# Designing a minibinder against an HPt domain protein

The target is an HPt domain-containing protein from Pseudorhodoferax sp. Leaf274. Its binding site is mostly helical, with exposed hydrophobic side chains among arginines, serines and threonines.

Target sequence: MPVSFSLGLYRCVRDPALYMRLLMRFLTTRLTMPQDIHRLWSQGEQEEARRVVHSAISSLGTIGALPLADVARALHVAMSSDPAGVPAQLDAFTREHALAVAAIRQYVERQG

Starting binder, 64 residues in three helices: QSFFDYFMKTYSTSPKEDYESLKRRLERTKKSGDSEEIKNLKKILEFFKDEIDEEEREEKEEEQ

Here is the predicted structure of the unmutated complex.
């Protein structure tokens, strides 16, 4: 399950309108994250790529995207300690991000 | 045109408005003493703060 909507809703104090706003902000701000991270990393902007990944980890957990939060943490660690492993971790992040976005779009569409 | 695109443009509030509304809600909740709700609202405030900061960085980059 790429997103636990029950956990996200619980963390939004069981307020569906608030949770919807969180999900909409994620789709507005984080939609192109994998492409942005890949571009920054390949251009040698490694500190900025790492910052972008780090900035999202808490937010991903808050909305209930736990597998994506896990791969984001692993990617963040690799960016610091295993640069050769970053392409594989970025592939994993890209896959989980796509799954989370698809699930969130479907959830938002059912609510609207 | 997709319903999703229309919904995103029409019904989104600004993250600053959401942040301020949640700050007021947190202050009310502190009076009730519900520690779990207080913890959760603080995490939600962090969410919107991070979104505001990211949006402001993007705006500065576009102005360059």
């Amino acid at each position: 399950m790429p997103v636990s909507f029950s956990l996200g809703l619980y963390r939004c104090v069981r307020d569906p309108a608030l949770y919807m706003r969180l999900l909409m902000r994620f789709l507005t701000t984080r939609l192109t994250m994998p492409q942005d991270i890949h571009r920054l990393w390949s251009q040698g902007e490694q500190e900025e790529a790492r910052r972008v990944v780090h900035s999202a980890i808490s937010s991903l957990g808050t909305i209930g995207a736990l597998p994506l939060a896990d791969v984001a943490r692993a990617l963040h660690v690799a960016m610091s300690s295993d640069p050769a492993g970053v392409p594989a971790q970025l592939d994993a992040f890209t896959r989980e991000h796509a799954l989370a976005v698809a699930a969130i779009r479907q959830y938002v569409e059912r609510q609207g | 045109q997709s319903f999703f695109d229309y919904f995103m443009k029409t019904y989104s509030t600004s993250p600053k408005e959401d942040y301020e509304s949640l700050k007021r809600r947190l202050e009310r909740t502190k009076k009730s003493g519900d520690s779990e709700e207080i913890k959760n609202l603080k995490k939600i405030l962090e969410f919107f703060k991070d979104e505001i900061d990211e949006e402001e960085r993007e705006e500065k980059e576009e102005e360059q």

Every structure and binding effect here is computed, and none is measured. Each variant is built from and compared with the reference, the best design so far, which is initially the starting binder.

## F4N and E55W

Problem: Binder F4, in helix 1, lies against target M24, L27 and V108, while binder E55, in helix 3, forms a salt bridge with target R25. Is predicted binding impaired by F4N with E55W?

Solution: Yes, impaired. The variant cannot be placed reliably on the target. Losing either the hydrophobic cover or the charge pair could be responsible.

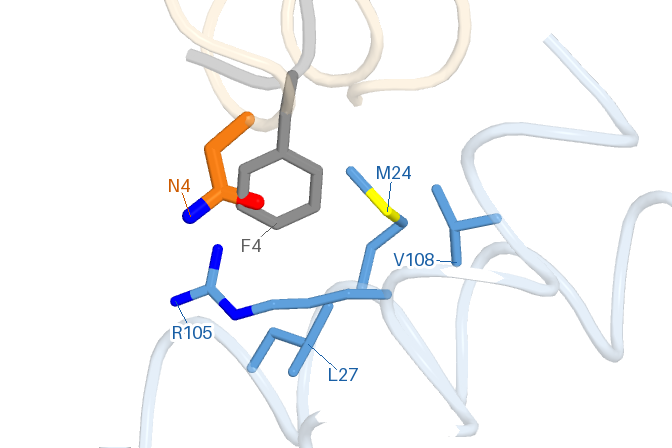
F4N overlaid on the reference pose near target M24, L27 and V108, with the old side chain gray, the new one orange and target residues blue. These views use one predicted model apiece and draw its polar contacts as dashes; the text goes by what most predictions agree on, which may be fewer bonds.

## F7K

Problem: Binder F7, in helix 1, rests on target M24. Characterise the predicted binding outcome of F7K.

Solution: Essentially unchanged binding. The lysine reaches target M24 and V108, while binder F3 leaves target G112. An aromatic ring seems unnecessary here.

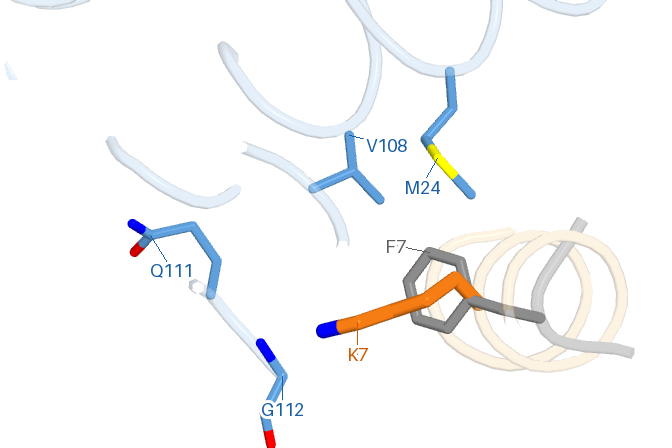
F7K with target M24, V108, Q111 and G112.

## R57K

Problem: Binder R57, in helix 3, lies against target R51 despite their shared positive charge. Does R57K push the predicted affinity up or down?

Solution: Down, with no dependable pose. Lysine keeps the charge, so arginine's flat, hydrogen-bonding guanidinium group may be what matters.

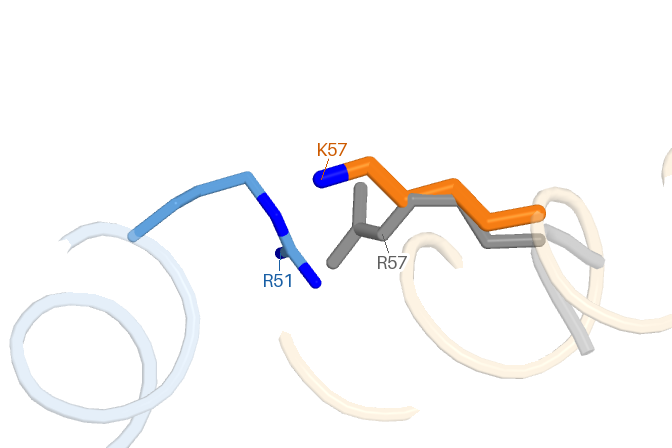
R57K overlaid on the reference pose beside target R51.

## L22K and E54S

Problem: Binder L22, in helix 2, touches target L18. Binder E54, in helix 3, meets target T29 and pairs with target R51. Is modelled binding impaired by L22K with E54S?

Solution: Yes, and the binder's placement becomes uncertain. A charge beside target L18 may be costly, but its effect cannot be separated from the lost salt bridge.

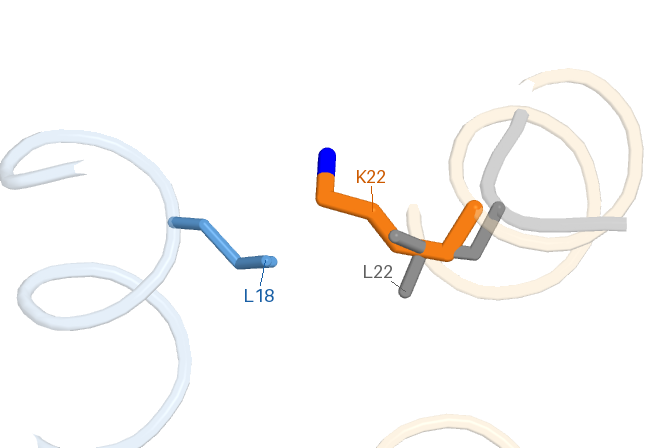
L22K overlaid on the reference pose beside target L18.

## D50N

Problem: Binder D50, in helix 3, only grazes target S55 and S59. Characterise the predicted binding outcome of D50N.

Solution: Improved binding. The asparagine hydrogen-bonds to target S58 and S59. Its neutral amide can both donate and accept hydrogen bonds and is easier to strip of water than a carboxylate, which probably suits these serines. This variant becomes the reference.

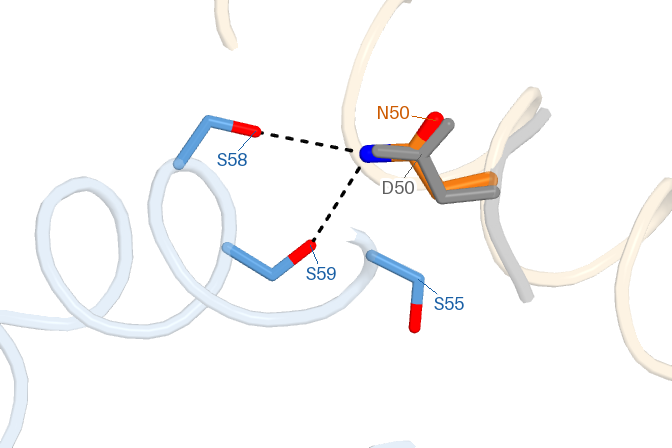
D50N with target S55, S58 and S59.

## F47W

Problem: Binder F47, in helix 3, sits among target L22, R25, S59 and I63. Would you expect F47W to move affinity up or down?

Solution: Neither direction, the prediction suggests. Tryptophan trades target R25 for T62 and keeps the other partners. Binder E51 gains a salt bridge to target R25, but hydrogen bonds to target Y10, T29 and S58 disappear. The larger ring seems to fit without net benefit, so F47 stays.

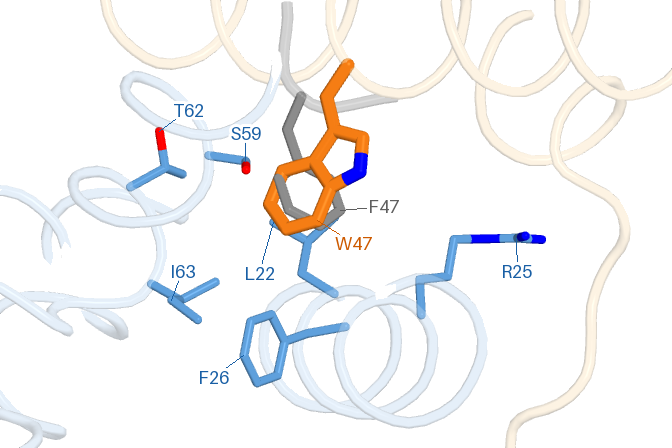
F47W with target L22, R25, F26, S59, T62 and I63.

## F7P

Problem: The reference still has F7 against target M24. Is predicted binding impaired by F7P?

Solution: No, it is preserved. Proline makes no lasting contact, and binder F3 loses target V108. Tolerance of both lysine and a helix-disrupting residue suggests this position contributes little.

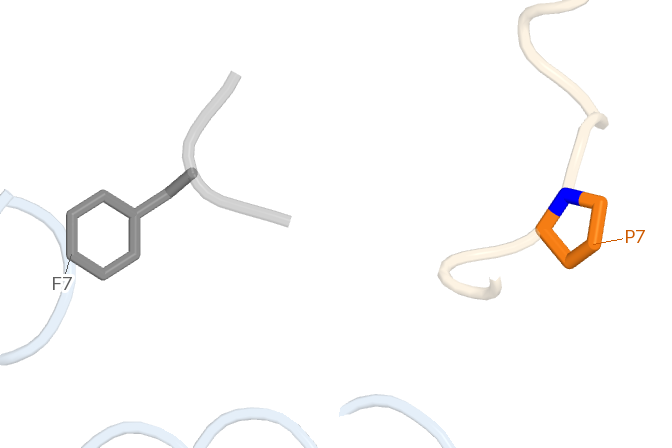
F7P with the old binder overlaid on the new pose and no target residue near enough to draw.

## I44F and R57E

Problem: Binder I44, in helix 3, contacts target C12, L18 and L22. Binder R57 now pairs with target E48 as well as touching R51. Characterise the predicted binding outcome of I44F with R57E.

Solution: Severely impaired binding, with no trustworthy pose. The ring may crowd the hydrophobic patch, and the glutamate may repel target E48. Neither swap can be blamed alone.

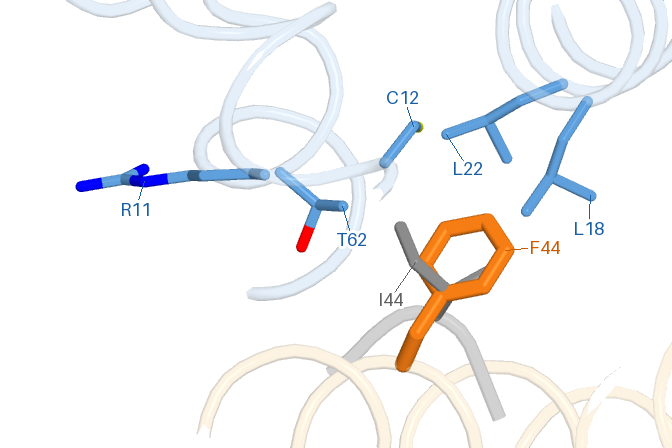
I44F with target R11, C12, L18, L22 and T62.

## D18S and F47Y

Problem: Binder D18, in helix 2, forms a salt bridge with target R21, and binder F47 lies against target L22, R25, S59 and I63. Do D18S and F47Y together raise or lower the computed affinity?

Solution: They lower it, leaving the pose unresolved. Serine gives up the charge pair, while tyrosine brings a hydroxyl into largely hydrophobic surroundings. Either could explain the loss.

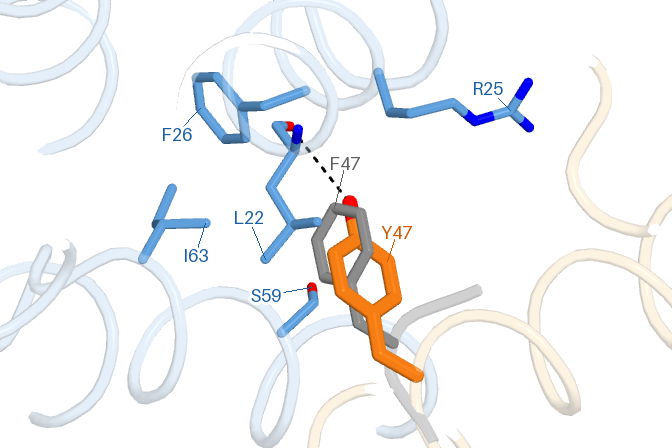
F47Y with target L22, R25, F26, S59 and I63.

## R57W

Problem: Binder R57 bridges to target E48 and leans on target R51. Is predicted binding impaired by R57W?

Solution: Yes, and no reliable complex emerges. Tryptophan is flat but uncharged, and lysine is charged but not flat, so this position may need both of arginine's properties.

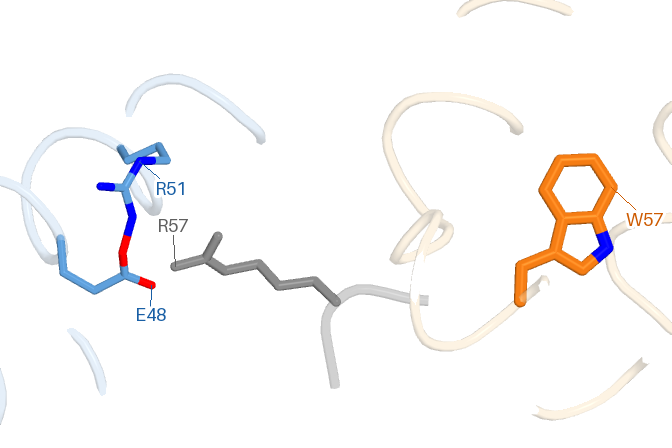
R57W overlaid on the reference pose near target E48 and R51.

## F48L

Problem: Binder F48, in helix 3, covers target L18 and L22. Characterise the modelled binding outcome of F48L.

Solution: Impaired binding. The new side chain touches target R25 instead of the leucines. Binder T13 and D18 also engage that arginine, while binder E55 loses it. Leucine is probably too small to cover the hydrophobic patch.

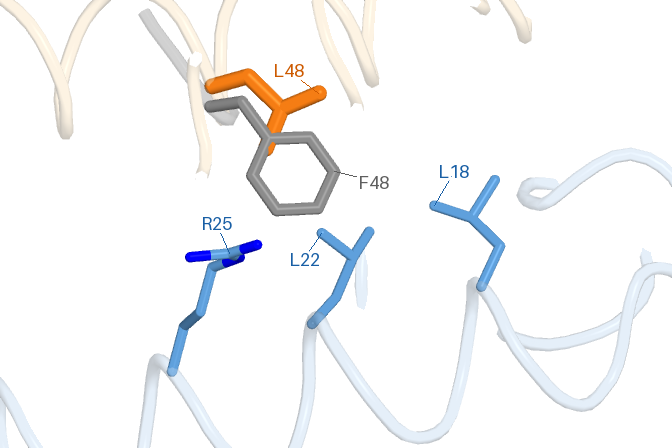
F48L with target L18, L22 and R25.

## E51A

Problem: Binder E51, in helix 3, touches target R25, hydrogen-bonds to T29 and pairs with R30. In your opinion, does E51A push predicted affinity up or down?

Solution: Neither, it seems. Alanine only brushes target T29, and binder N50 loses its bond to target S58. New links from binder T13 and D18 to target R25 may compensate.

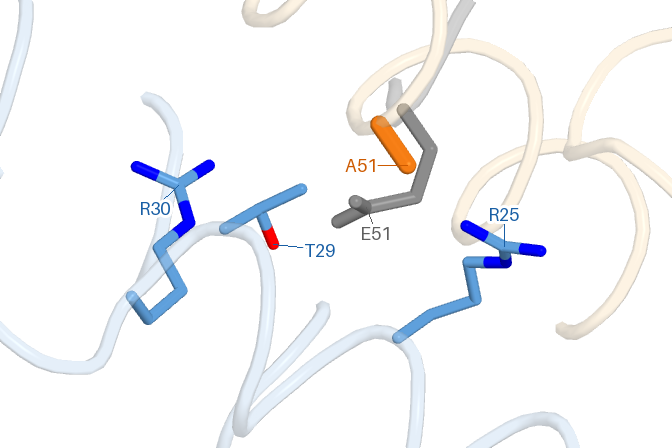
E51A with target R25, T29 and R30.

## I44V

Problem: Binder I44 nestles against target C12, L18 and L22. Is predicted binding impaired by I44V?

Solution: Not at all; it is enhanced. Valine keeps target C12 and L18 but loses L22. Binder N40 gains a hydrogen bond to the backbone of target Y10, and binder F7 reaches target Q111 and G112. The smaller side chain may let the helix settle more comfortably. This variant becomes the reference.

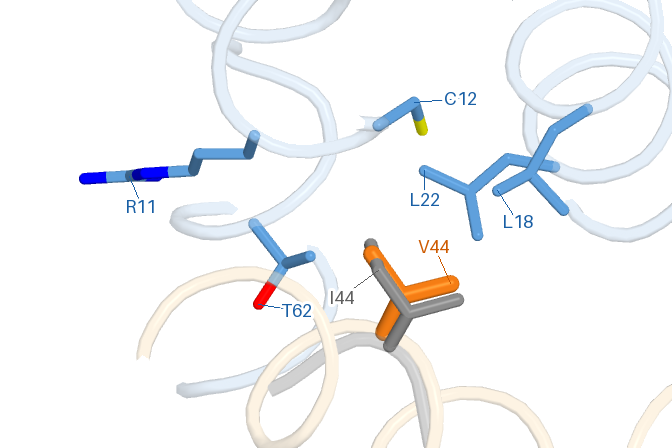
I44V with target R11, C12, L18, L22 and T62.

## F47K and R57I

Problem: Binder F47 contacts target L22, R25, S59 and I63, and binder R57 adjoins target R51. Characterise the predicted binding outcome of F47K with R57I.

Solution: Greatly impaired binding, with no credible pose. One swap puts a positive charge among hydrophobic groups near target R25, and the other removes an arginine already seen to be sensitive. Both may contribute.

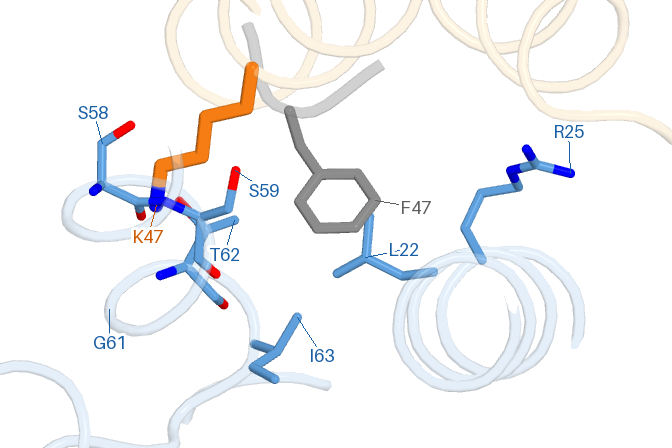
F47K overlaid on the reference pose near target L22, R25, S59, T62 and I63.

## E56K

Problem: Binder E56, in helix 3, has no persistent target partner. Does E56K send the computed affinity up or down?

Solution: Neither. Lysine also stays clear of the target, which probably makes the charge reversal harmless. Elsewhere, binder T13 gains a hydrogen bond to target R21, and binder E51 loses a salt bridge to target R25.

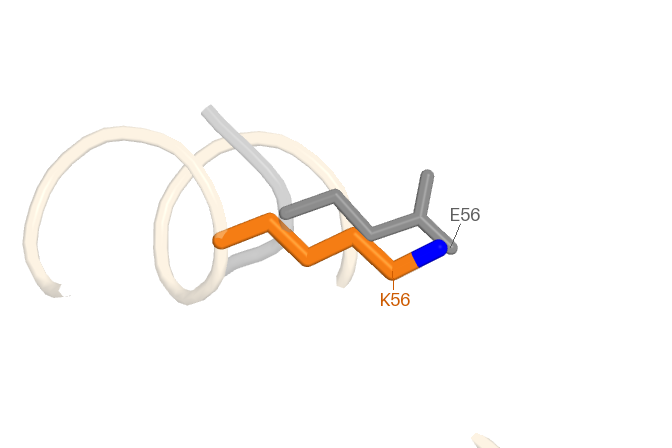
E56K, with no target residue near enough to draw.

## E54H

Problem: Binder E54 forms a salt bridge with target R51. Is modelled binding impaired by E54H?

Solution: No, it is preserved. Histidine hydrogen-bonds to the backbone of target T29 and rests against R30, perhaps making up for the lost charge pair.

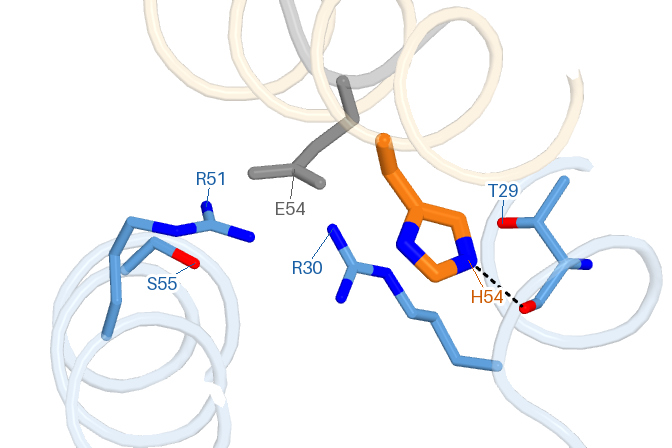
E54H with target T29, R30, R51 and S55.

## Y11L

Problem: Binder Y11, in helix 1, lies along target A17, M20 and R21. Characterise the predicted binding outcome of Y11L.

Solution: Much the same binding. Leucine only skims target R25 and T28. Binder T10 picks up target R21 and M24 as binder F4 leaves M24, suggesting that helix 1 can rearrange at little cost.

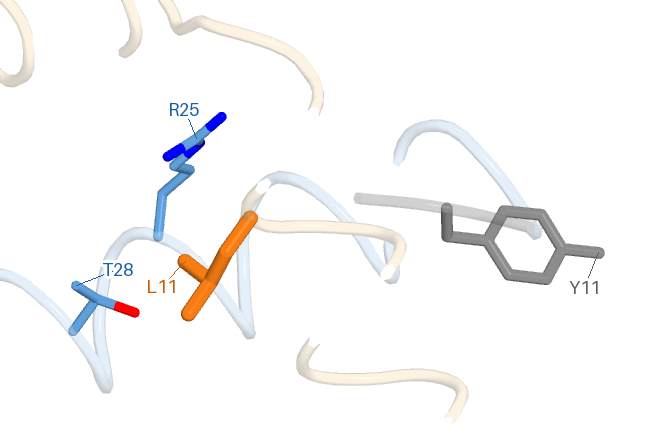
Y11L near target R25 and T28, with the old binder overlaid on the new pose.

## E46Q and E58K

Problem: In helix 3, binder E46 just reaches target S58, and binder E58 has no regular partner. Do E46Q and E58K together push predicted affinity up or down?

Solution: Up, by a large margin. Q46 still only grazes target S58, while K58 hydrogen-bonds to the backbone of target T29. Binder N50 gains a bond to the backbone of target S55, and binder E51 one to target S59, although binder F7 loses several contacts. Helix 3 may be better seated, but neither swap is tested alone. This variant becomes the reference.

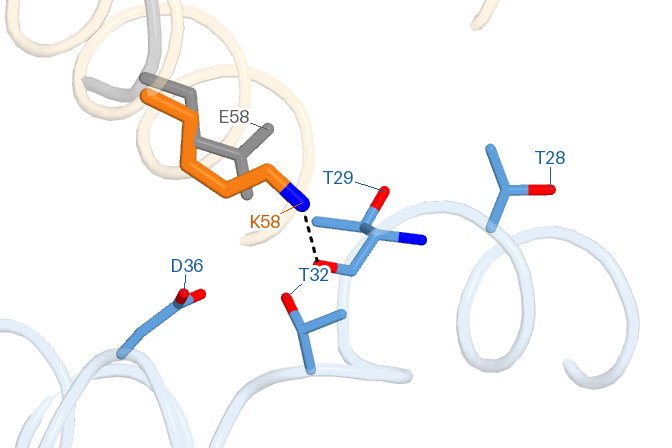
E58K near target T28, T29, T32 and D36, with the old binder overlaid on the new pose.

## K49Q

Problem: Binder K49, in helix 3, makes no sustained target contact. Is predicted binding impaired by K49Q?

Solution: No, it is preserved, probably because glutamine also stays outside the interface. Binder K43 gains a contact with target R11, and the reference stands.

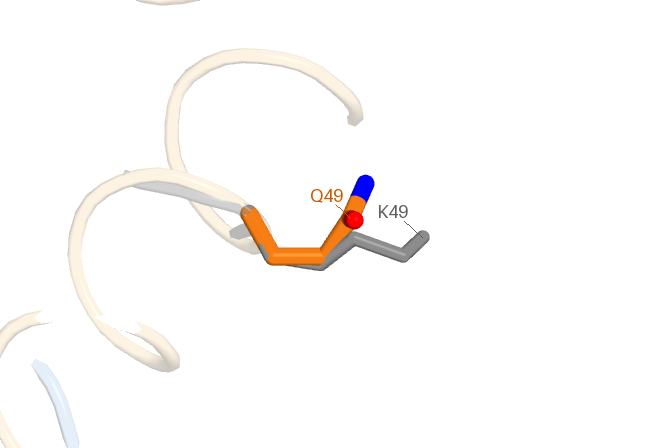
K49Q, with no target residue near enough to draw.

## The final design

The best design carries I44V, E46Q, D50N and E58K. It has a confidently modelled interface and is predicted to bind far better than the starting binder.

Final sequence: QSFFDYFMKTYSTSPKEDYESLKRRLERTKKSGDSEEIKNLKKVLQFFKNEIDEEERKEKEEEQ

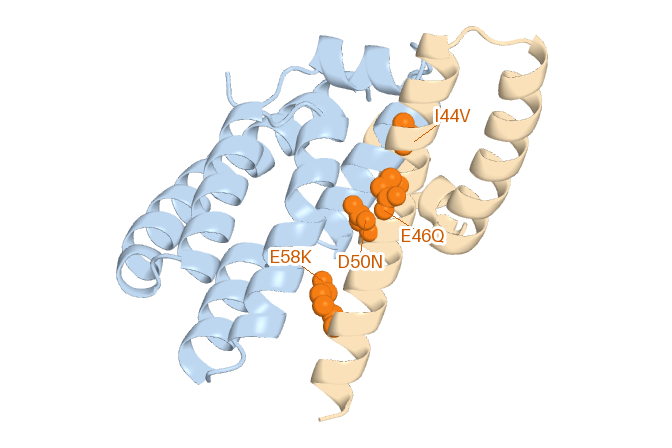
The final complex, with the target pale blue, the binder pale orange and side chains that differ from the start as orange spheres.

## What this target wants

The predictions favor a hydrophobic center on binder helix 3, covering target C12, L18, L22 and I63. They prefer valine to isoleucine at binder position 44 and phenylalanine to leucine at 48, and accept phenylalanine or tryptophan at 47.

Beside that center, they favor asparagine at binder position 50 for the target's serines, arginine at 57 near target E48 and R51, and Q46 together with K58, which reaches the backbone of target T29. Binder positions 7, 11, 49, 51, 54 and 56 each tolerate the single swaps tried.

The clearest things to avoid are replacing binder R57 and shrinking binder F48. Paired swaps also argue, less certainly, against extra bulk at binder position 44, lysine at 22 or 47, tyrosine at 47, and giving up binder F4, D18 or E55.